# Mutating a minibinder against D-aminoacyl-tRNA deacylase

The target is a metazoan D-aminoacyl-tRNA deacylase.

Target sequence: MKILVQRVTSASVTVDGKVISSIGKGVCVLLGISRKDTSQELEWTVRKLLNLRIFQDPGTNKQWEKSVVDLGLEILCVSQFTLCHVLKGNKPDFHNAMKAEHSSEMYREFLALLGSNYNPDLIKGGEFGAYMNVRIENDGPVTLDIESPSFPPPKERKPQGSSASQEKDKANEEHKQTDDS

Starting binder sequence: GDDSNIDVDVQRRRDAQGRPYWFVVVSAREGGMQISLSMPESASMSEDDVRRQARRIMRDLLADDSQ

This is the structural model for those sequences.
Amino acid sequence: MKILVQRVTSASVTVDGKVISSIGKGVCVLLGISRKDTSQELEWTVRKLLNLRIFQDPGTNKQWEKSVVDLGLEILCVSQFTLCHVLKGNKPDFHNAMKAEHSSEMYREFLALLGSNYNPDLIKGGEFGAYMNVRIENDGPVTLDIESPSFPPPKERKPQGSSASQEKDKANEEHKQTDDS
Amino acid sequence: GDDSNIDVDVQRRRDAQGRPYWFVVVSAREGGMQISLSMPESASMSEDDVRRQARRIMRDLLADDSQ
């Protein structure tokens, strides 16, 4: 699961000429959901986003001491499936992204979990699948590109035979075969 | 250790208006996690402060919730 996090003084989403979501100070988050993402990647990403300390402490003026939660700030999260379709220098591939129906469900779950773990009134979303005009007034800019790790080590990949040489060779081989072919 | 597992690359750059900013790439050698950060150059955060905070963010991302 990928997020692109931008610190903002304001952000908004417009669909068909109408502003459907707007925030003040906080973060604007572009969310990329891959076909291998599960509730584990979702839960990890929500937690790390909410605890991400990139704001100044207003009491001490120390930089990068406070999270959006600590300061009661807003989050605008927009689904950006094209982040998952960006493969190294090739044309976008829809098959690597989660199918829209499942991705739409996971996006809604992401917003709901942000709300339940923080404050639903401070969480704003876009319109999934719509053409959106996203206005971002960067505060800085401060931008972070974060991807969730693999979860869990799935059966420990266990067997080392399937993960050690073969997964590495397949990953390189598929990458090399794509490049070579 | 954990801090030896983390590489921080800090570059000073200029935006479209010529204002200086830091571009930072933080990499964990084990597990392959990489993040990038961009932030303005400011009097309140030196390059050493930026490097320290970027390293802290990576540690926080790598931390197990079981603690």

All structures and mutation effects described here come from computation, and none has been measured by experiment.

## Step 1: M39R and R56F

Q: The template, meaning the best binder so far, is our starting design. Does the M39R, R56F variant improve on it?

A: No, it is predicted to be a large step backward. In the template, M39 on strand 3 rests against target W64, while R56 on helix 1 hydrogen-bonds to the backbone of target R53 and W64. The variant has no reliable bound pose. Adding a charge beside tryptophan or removing those hydrogen bonds could each be responsible.

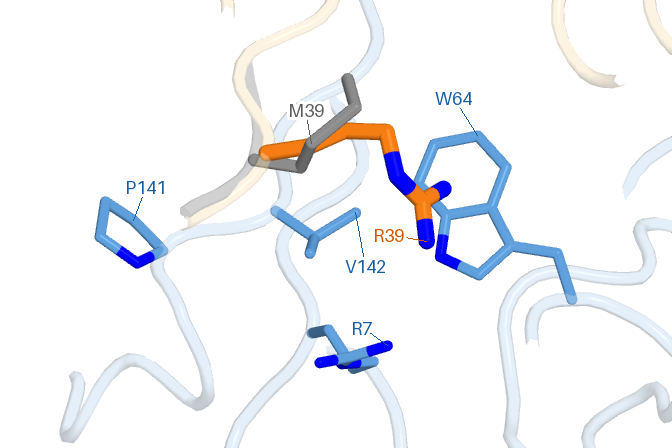
M39R, overlaid on the template's pose near target R7, W64, P141 and V142, with the old side chain gray, the new one orange and target residues blue. Only one of the repeated predictions is pictured each time, with dashes for its possible hydrogen bonds; the text follows the consensus of the predictions, so the two can differ.

## Step 2: S38I

Q: Is the effect of S38I on affinity enhancing, neutral or detrimental?

A: Strongly detrimental, by prediction. Binder S38, on strand 3, pairs with target T143 through a backbone hydrogen bond, and with isoleucine the complex cannot be placed with confidence. Isoleucine usually suits strands and could make the same bond, so the contacts leave this loss unexplained.

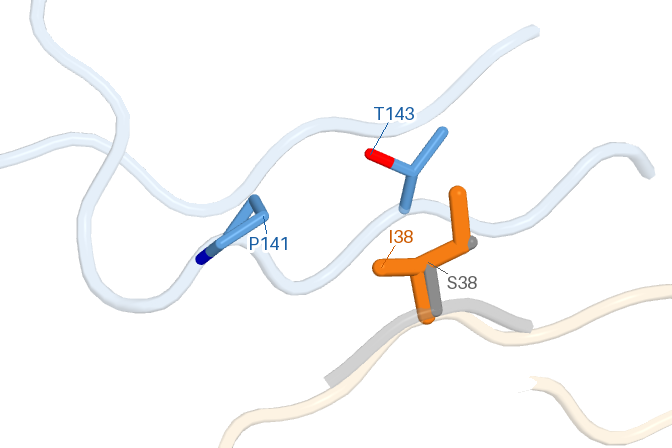
S38I beside target P141 and T143.

## Step 3: L37F and M45L

Q: Do L37F and M45L give better affinity than the template has?

A: No, the predicted affinity is far poorer. Binder L37 reaches from strand 3 to target W64 and L144, and M45, in a loop, lies against target Q63 and W64. Both replacements stay hydrophobic, yet no convincing pose emerges. Shape may matter as well as greasiness, though we cannot tell at which position.

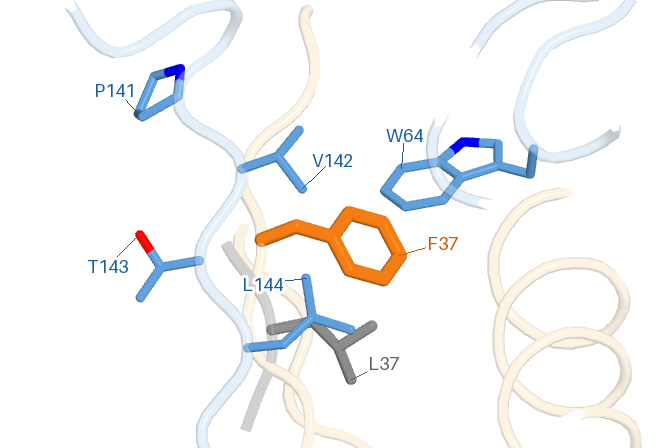
L37F among target W64, P141, V142, T143 and L144.

## Step 4: L37Q

Q: Would L37Q make the binder better?

A: Probably not; it looks much worse, and the model finds no dependable binding arrangement. Glutamine puts a polar amide where leucine meets target W64 and L144. Burying an amide without hydrogen-bond partners is costly, which suggests that this spot needs a nonpolar side chain.

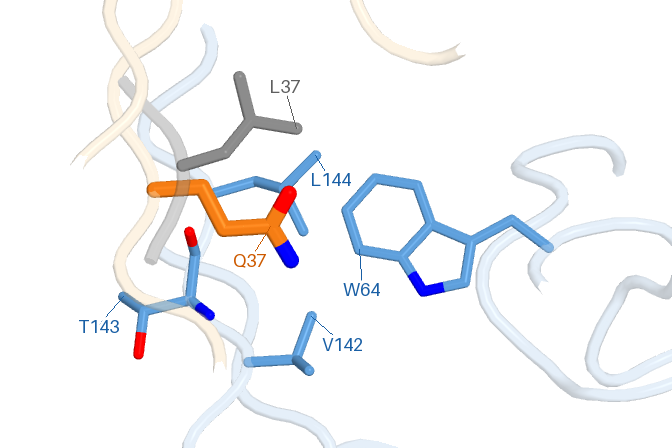
L37Q, overlaid on the template's pose near target W64, V142, T143 and L144.

## Step 5: S38F

Q: What does S38F do to recognition of the target?

A: Predicted recognition suffers badly. As with isoleucine, the pose becomes uncertain, so we can no longer count on the backbone pairing with target T143. Two larger hydrophobic residues have now done poorly here. Serine's small, polar side chain may suit the position, although its backbone contact does not tell us why.

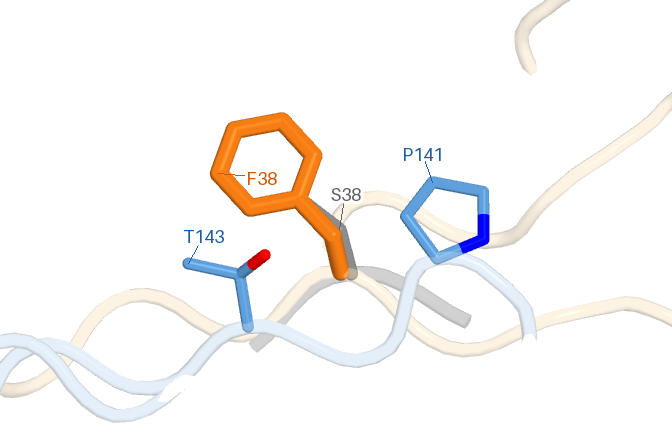
S38F, overlaid on the template's pose beside target P141 and T143.

## Step 6: R56W

Q: Is the R56W variant an improvement over the template?

A: No, it is a major setback in the model, with no trustworthy pose. Binder R56 lies against target R53, so removing its positive charge might seem helpful. But arginine also has the reach and the donor groups to hydrogen-bond to the backbone of target R53 and W64. Those bonds plausibly outweigh the repulsion, and a rigid indole is unlikely to reproduce them.

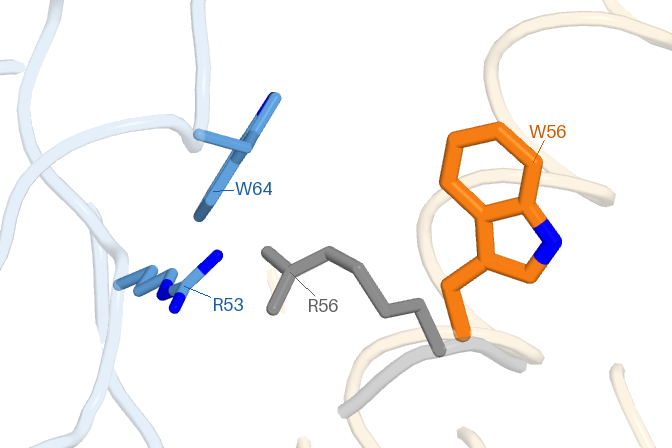
R56W beside target R53 and W64.

## Step 7: S38G and D60E

Q: How should we classify S38G with D60E: enhancing, neutral or detrimental?

A: Highly detrimental, as computed, and the binding arrangement is left unresolved. Glycine may loosen the strand that pairs with target T143. On helix 1, binder D60 forms a salt bridge with target R53 and a hydrogen bond from its backbone to target K48. Glutamate keeps the charge but moves it outward. Either mutation could be the cause.

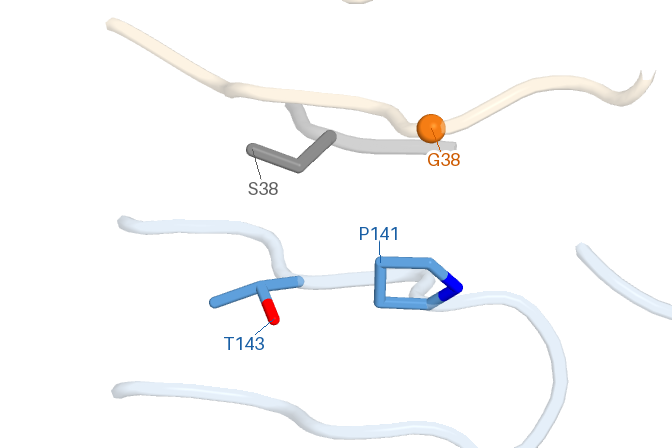
S38G beside target P141 and T143.

## Step 8: M45Q

Q: Does M45Q give this binder better affinity than the template?

A: No, the expected affinity is poorer. Methionine lies against target Q63 and W64, whereas glutamine only grazes W64. Binder R56 also gains a salt bridge with target E65 while losing its hydrogen bond to the target R53 backbone. Glutamine is about as long as methionine, so its polar tip is probably the poor match for the tryptophan.

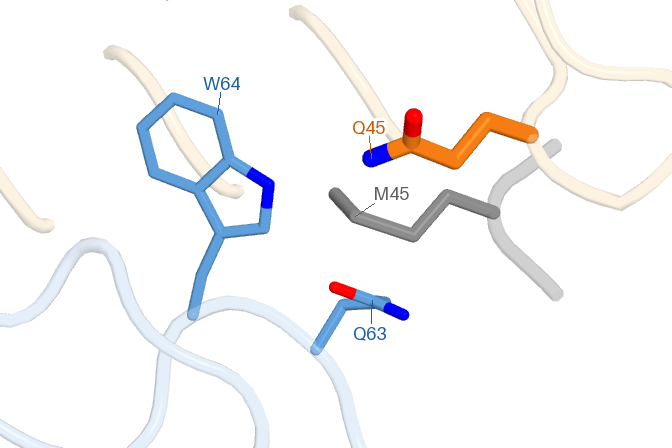
M45Q beside target Q63 and W64.

## Step 9: M45Q and D60K

Q: Would M45Q together with D60K make the binder better?

A: Probably not; the prediction is far worse. M45Q alone still gives a bound pose, but this pair gives no credible one, which points to D60K for the extra damage. Lysine replaces a salt-bridge partner of target R53 with a like charge, close to target K48 as well. Repulsion is a reasonable explanation.

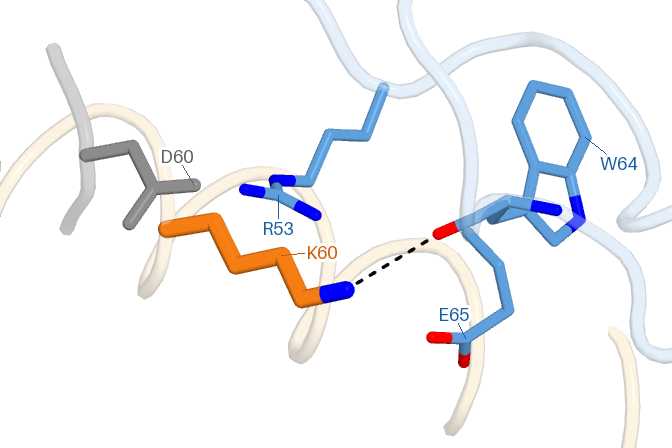
D60K near target R53, W64 and E65.

## Step 10: S36F and M39V

Q: How do S36F and M39V affect recognition?

A: Recognition is predicted to suffer greatly, and the model cannot settle on a complex. Both residues sit on strand 3, where S36 pairs backbone to backbone with target D145 and M39 touches target W64. An aromatic ring may sit badly beside the aspartate, or valine may fall short of the tryptophan. This step cannot separate the two.

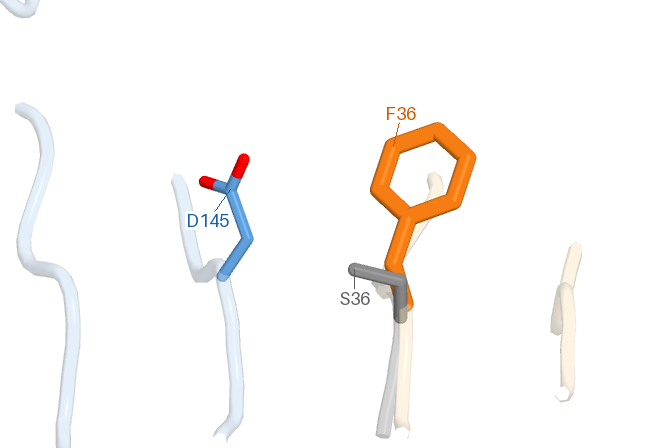
S36F beside target D145.

## Step 11: E30D and L37I

Q: Is the E30D, L37I variant an improvement over the template?

A: Yes, a large predicted improvement, and it becomes the new template. Binder position 30, in a loop, makes no lasting target contact as either residue. I37 meets target W64 and L144, just as leucine does, so the contacts do not explain the gain. Isoleucine's branch near the backbone favors strands and might steady strand 3, but neither mutation is tested alone.

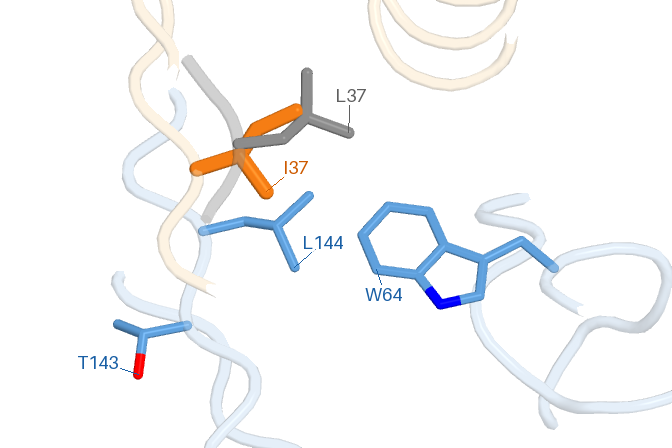
L37I against target W64, T143 and L144.

## Step 12: I37Y and Q53I

Q: Are I37Y and Q53I, taken together, enhancing, neutral or detrimental?

A: Severely detrimental to predicted affinity. Y37 still touches target W64 and L144, and binder position 53, on helix 1, still touches W64. The losses lie elsewhere: binder S36 and S38 lose their backbone bonds to target D145 and T143, and M45 leaves W64. A new salt bridge from binder R56 to target E65 does not compensate. Tyrosine's bulk may pry the strands apart, though Q53I could contribute.

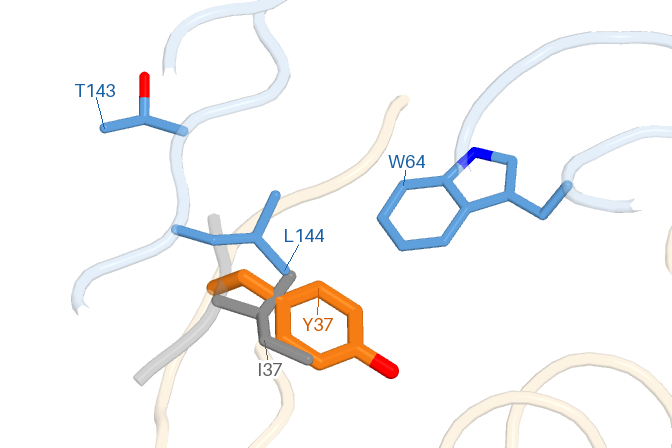
I37Y against target W64, T143 and L144.

## Step 13: I37L and R56K

Q: Do I37L and R56K give better affinity than the template?

A: No, the modelled affinity is much poorer, and the pose is in doubt. I37L returns the starting leucine to the spot facing target W64 and L144, possibly undoing the earlier gain. Yet the starting design does dock with leucine, which casts suspicion on R56K too. Lysine keeps the charge but lacks arginine's broad guanidinium group for bonding to the backbone of target R53 and W64.

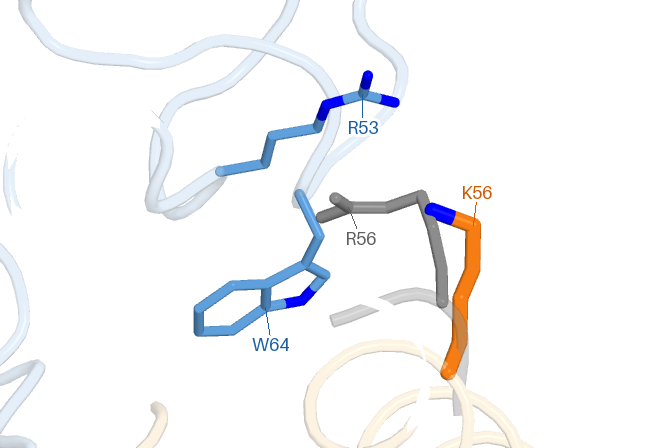
R56K beside target R53 and W64.

## Step 14: Q53V

Q: Would Q53V make the binder better?

A: Probably, yes. Predicted binding improves, and the template now carries E30D, L37I and Q53V. Binder position 53 rests on target W64 both before and after. With the partner unchanged, the likely benefit is a compact, nonpolar side chain replacing a flexible amide against the ring. Isoleucine is similar, but its poor showing in step 12 comes in company with I37Y.

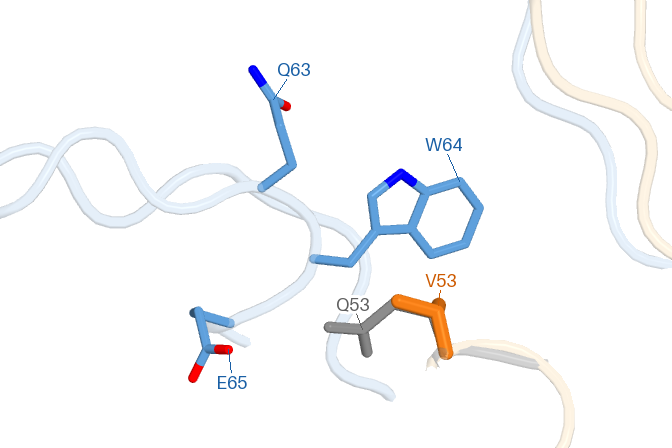
Q53V near target Q63, W64 and E65.

## Step 15: M45F and S66G

Q: What happens to recognition with M45F and S66G?

A: It looks essentially the same in the prediction, so the template stays. Binder F45 keeps methionine's contacts with target Q63 and W64, suggesting that another large hydrophobic residue can serve here. In the binder's tail, S66 only brushes target R47, and glycine gives up that faint contact with no evident cost to the pair.

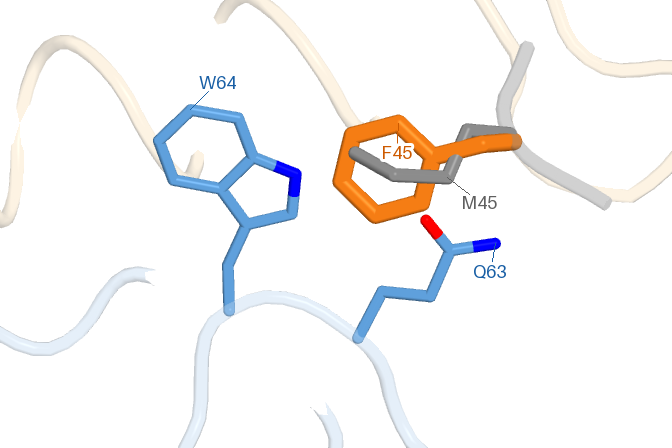
M45F against target Q63 and W64.

## Step 16: M39K and M45L

Q: Is the M39K, M45L variant an improvement over the template?

A: No, it is computed to be a long step backward. K39 still touches target W64, but L45 loses it and keeps only target Q63. The binder shifts, bringing its P40 against target P141 and its I57 against target L144, without recovering the loss. A charge beside the tryptophan and leucine's shorter reach are both plausible causes.

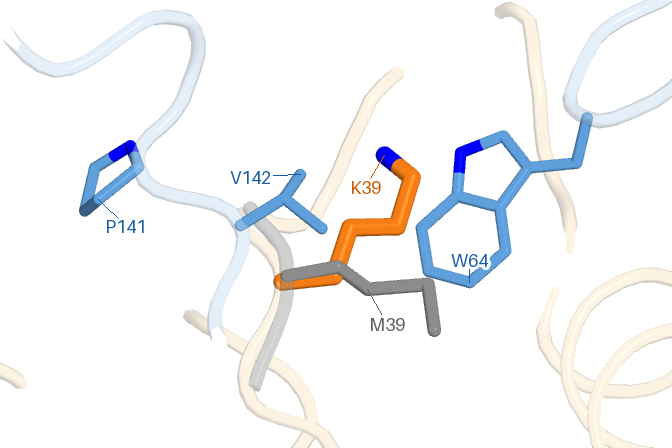
M39K near target W64, P141 and V142, with the old binder laid onto the new pose.

## What the target wants from a binder

The best design carries E30D, L37I and Q53V. It is predicted to bind far better than the start, with a confidently modelled interface.

Final binder sequence: GDDSNIDVDVQRRRDAQGRPYWFVVVSARDGGMQISISMPESASMSEDDVRRVARRIMRDLLADDSQ

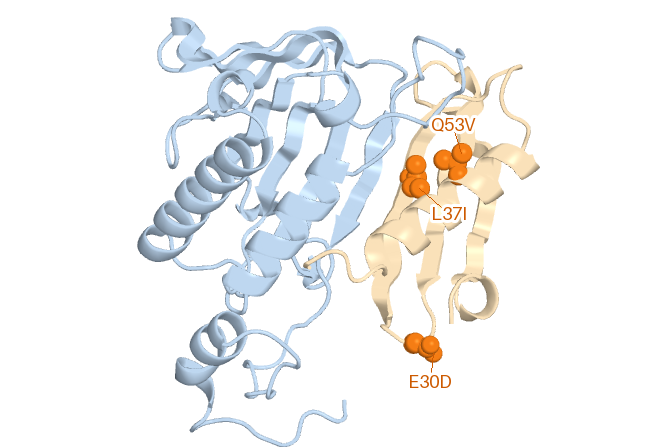
The final complex, with the target pale blue, the binder pale orange and the side chains that differ from the start as orange spheres.

The predictions favor a binder strand paired with the target's, through backbone bonds from S36 to target D145 and from S38 to target T143. Serine is the best-supported choice at both positions.

They also favor nonpolar side chains around target W64, supplied by binder I37, M39, M45, V53 and I57. Isoleucine at 37 arrives together with D30, so both are worth keeping. Valine beats glutamine at 53, and phenylalanine appears tolerable at 45. Binder M33, I35 and L61, never varied here, extend the hydrophobic contact over target W44, I146 and P149.

On the polar side, the favored design keeps R56 for its hydrogen bonds to the target backbone. Aspartates at 60 and 65 face the target's basic patch, with D65 forming salt bridges to R47 and K48.

The predictions argue against glutamine at binder positions 37 and 45, bulky residues at 38, tryptophan at 56 and lysine at 60. Aromatic rings at 37 and positive charges at 39 also look risky, although they are tested only alongside other mutations.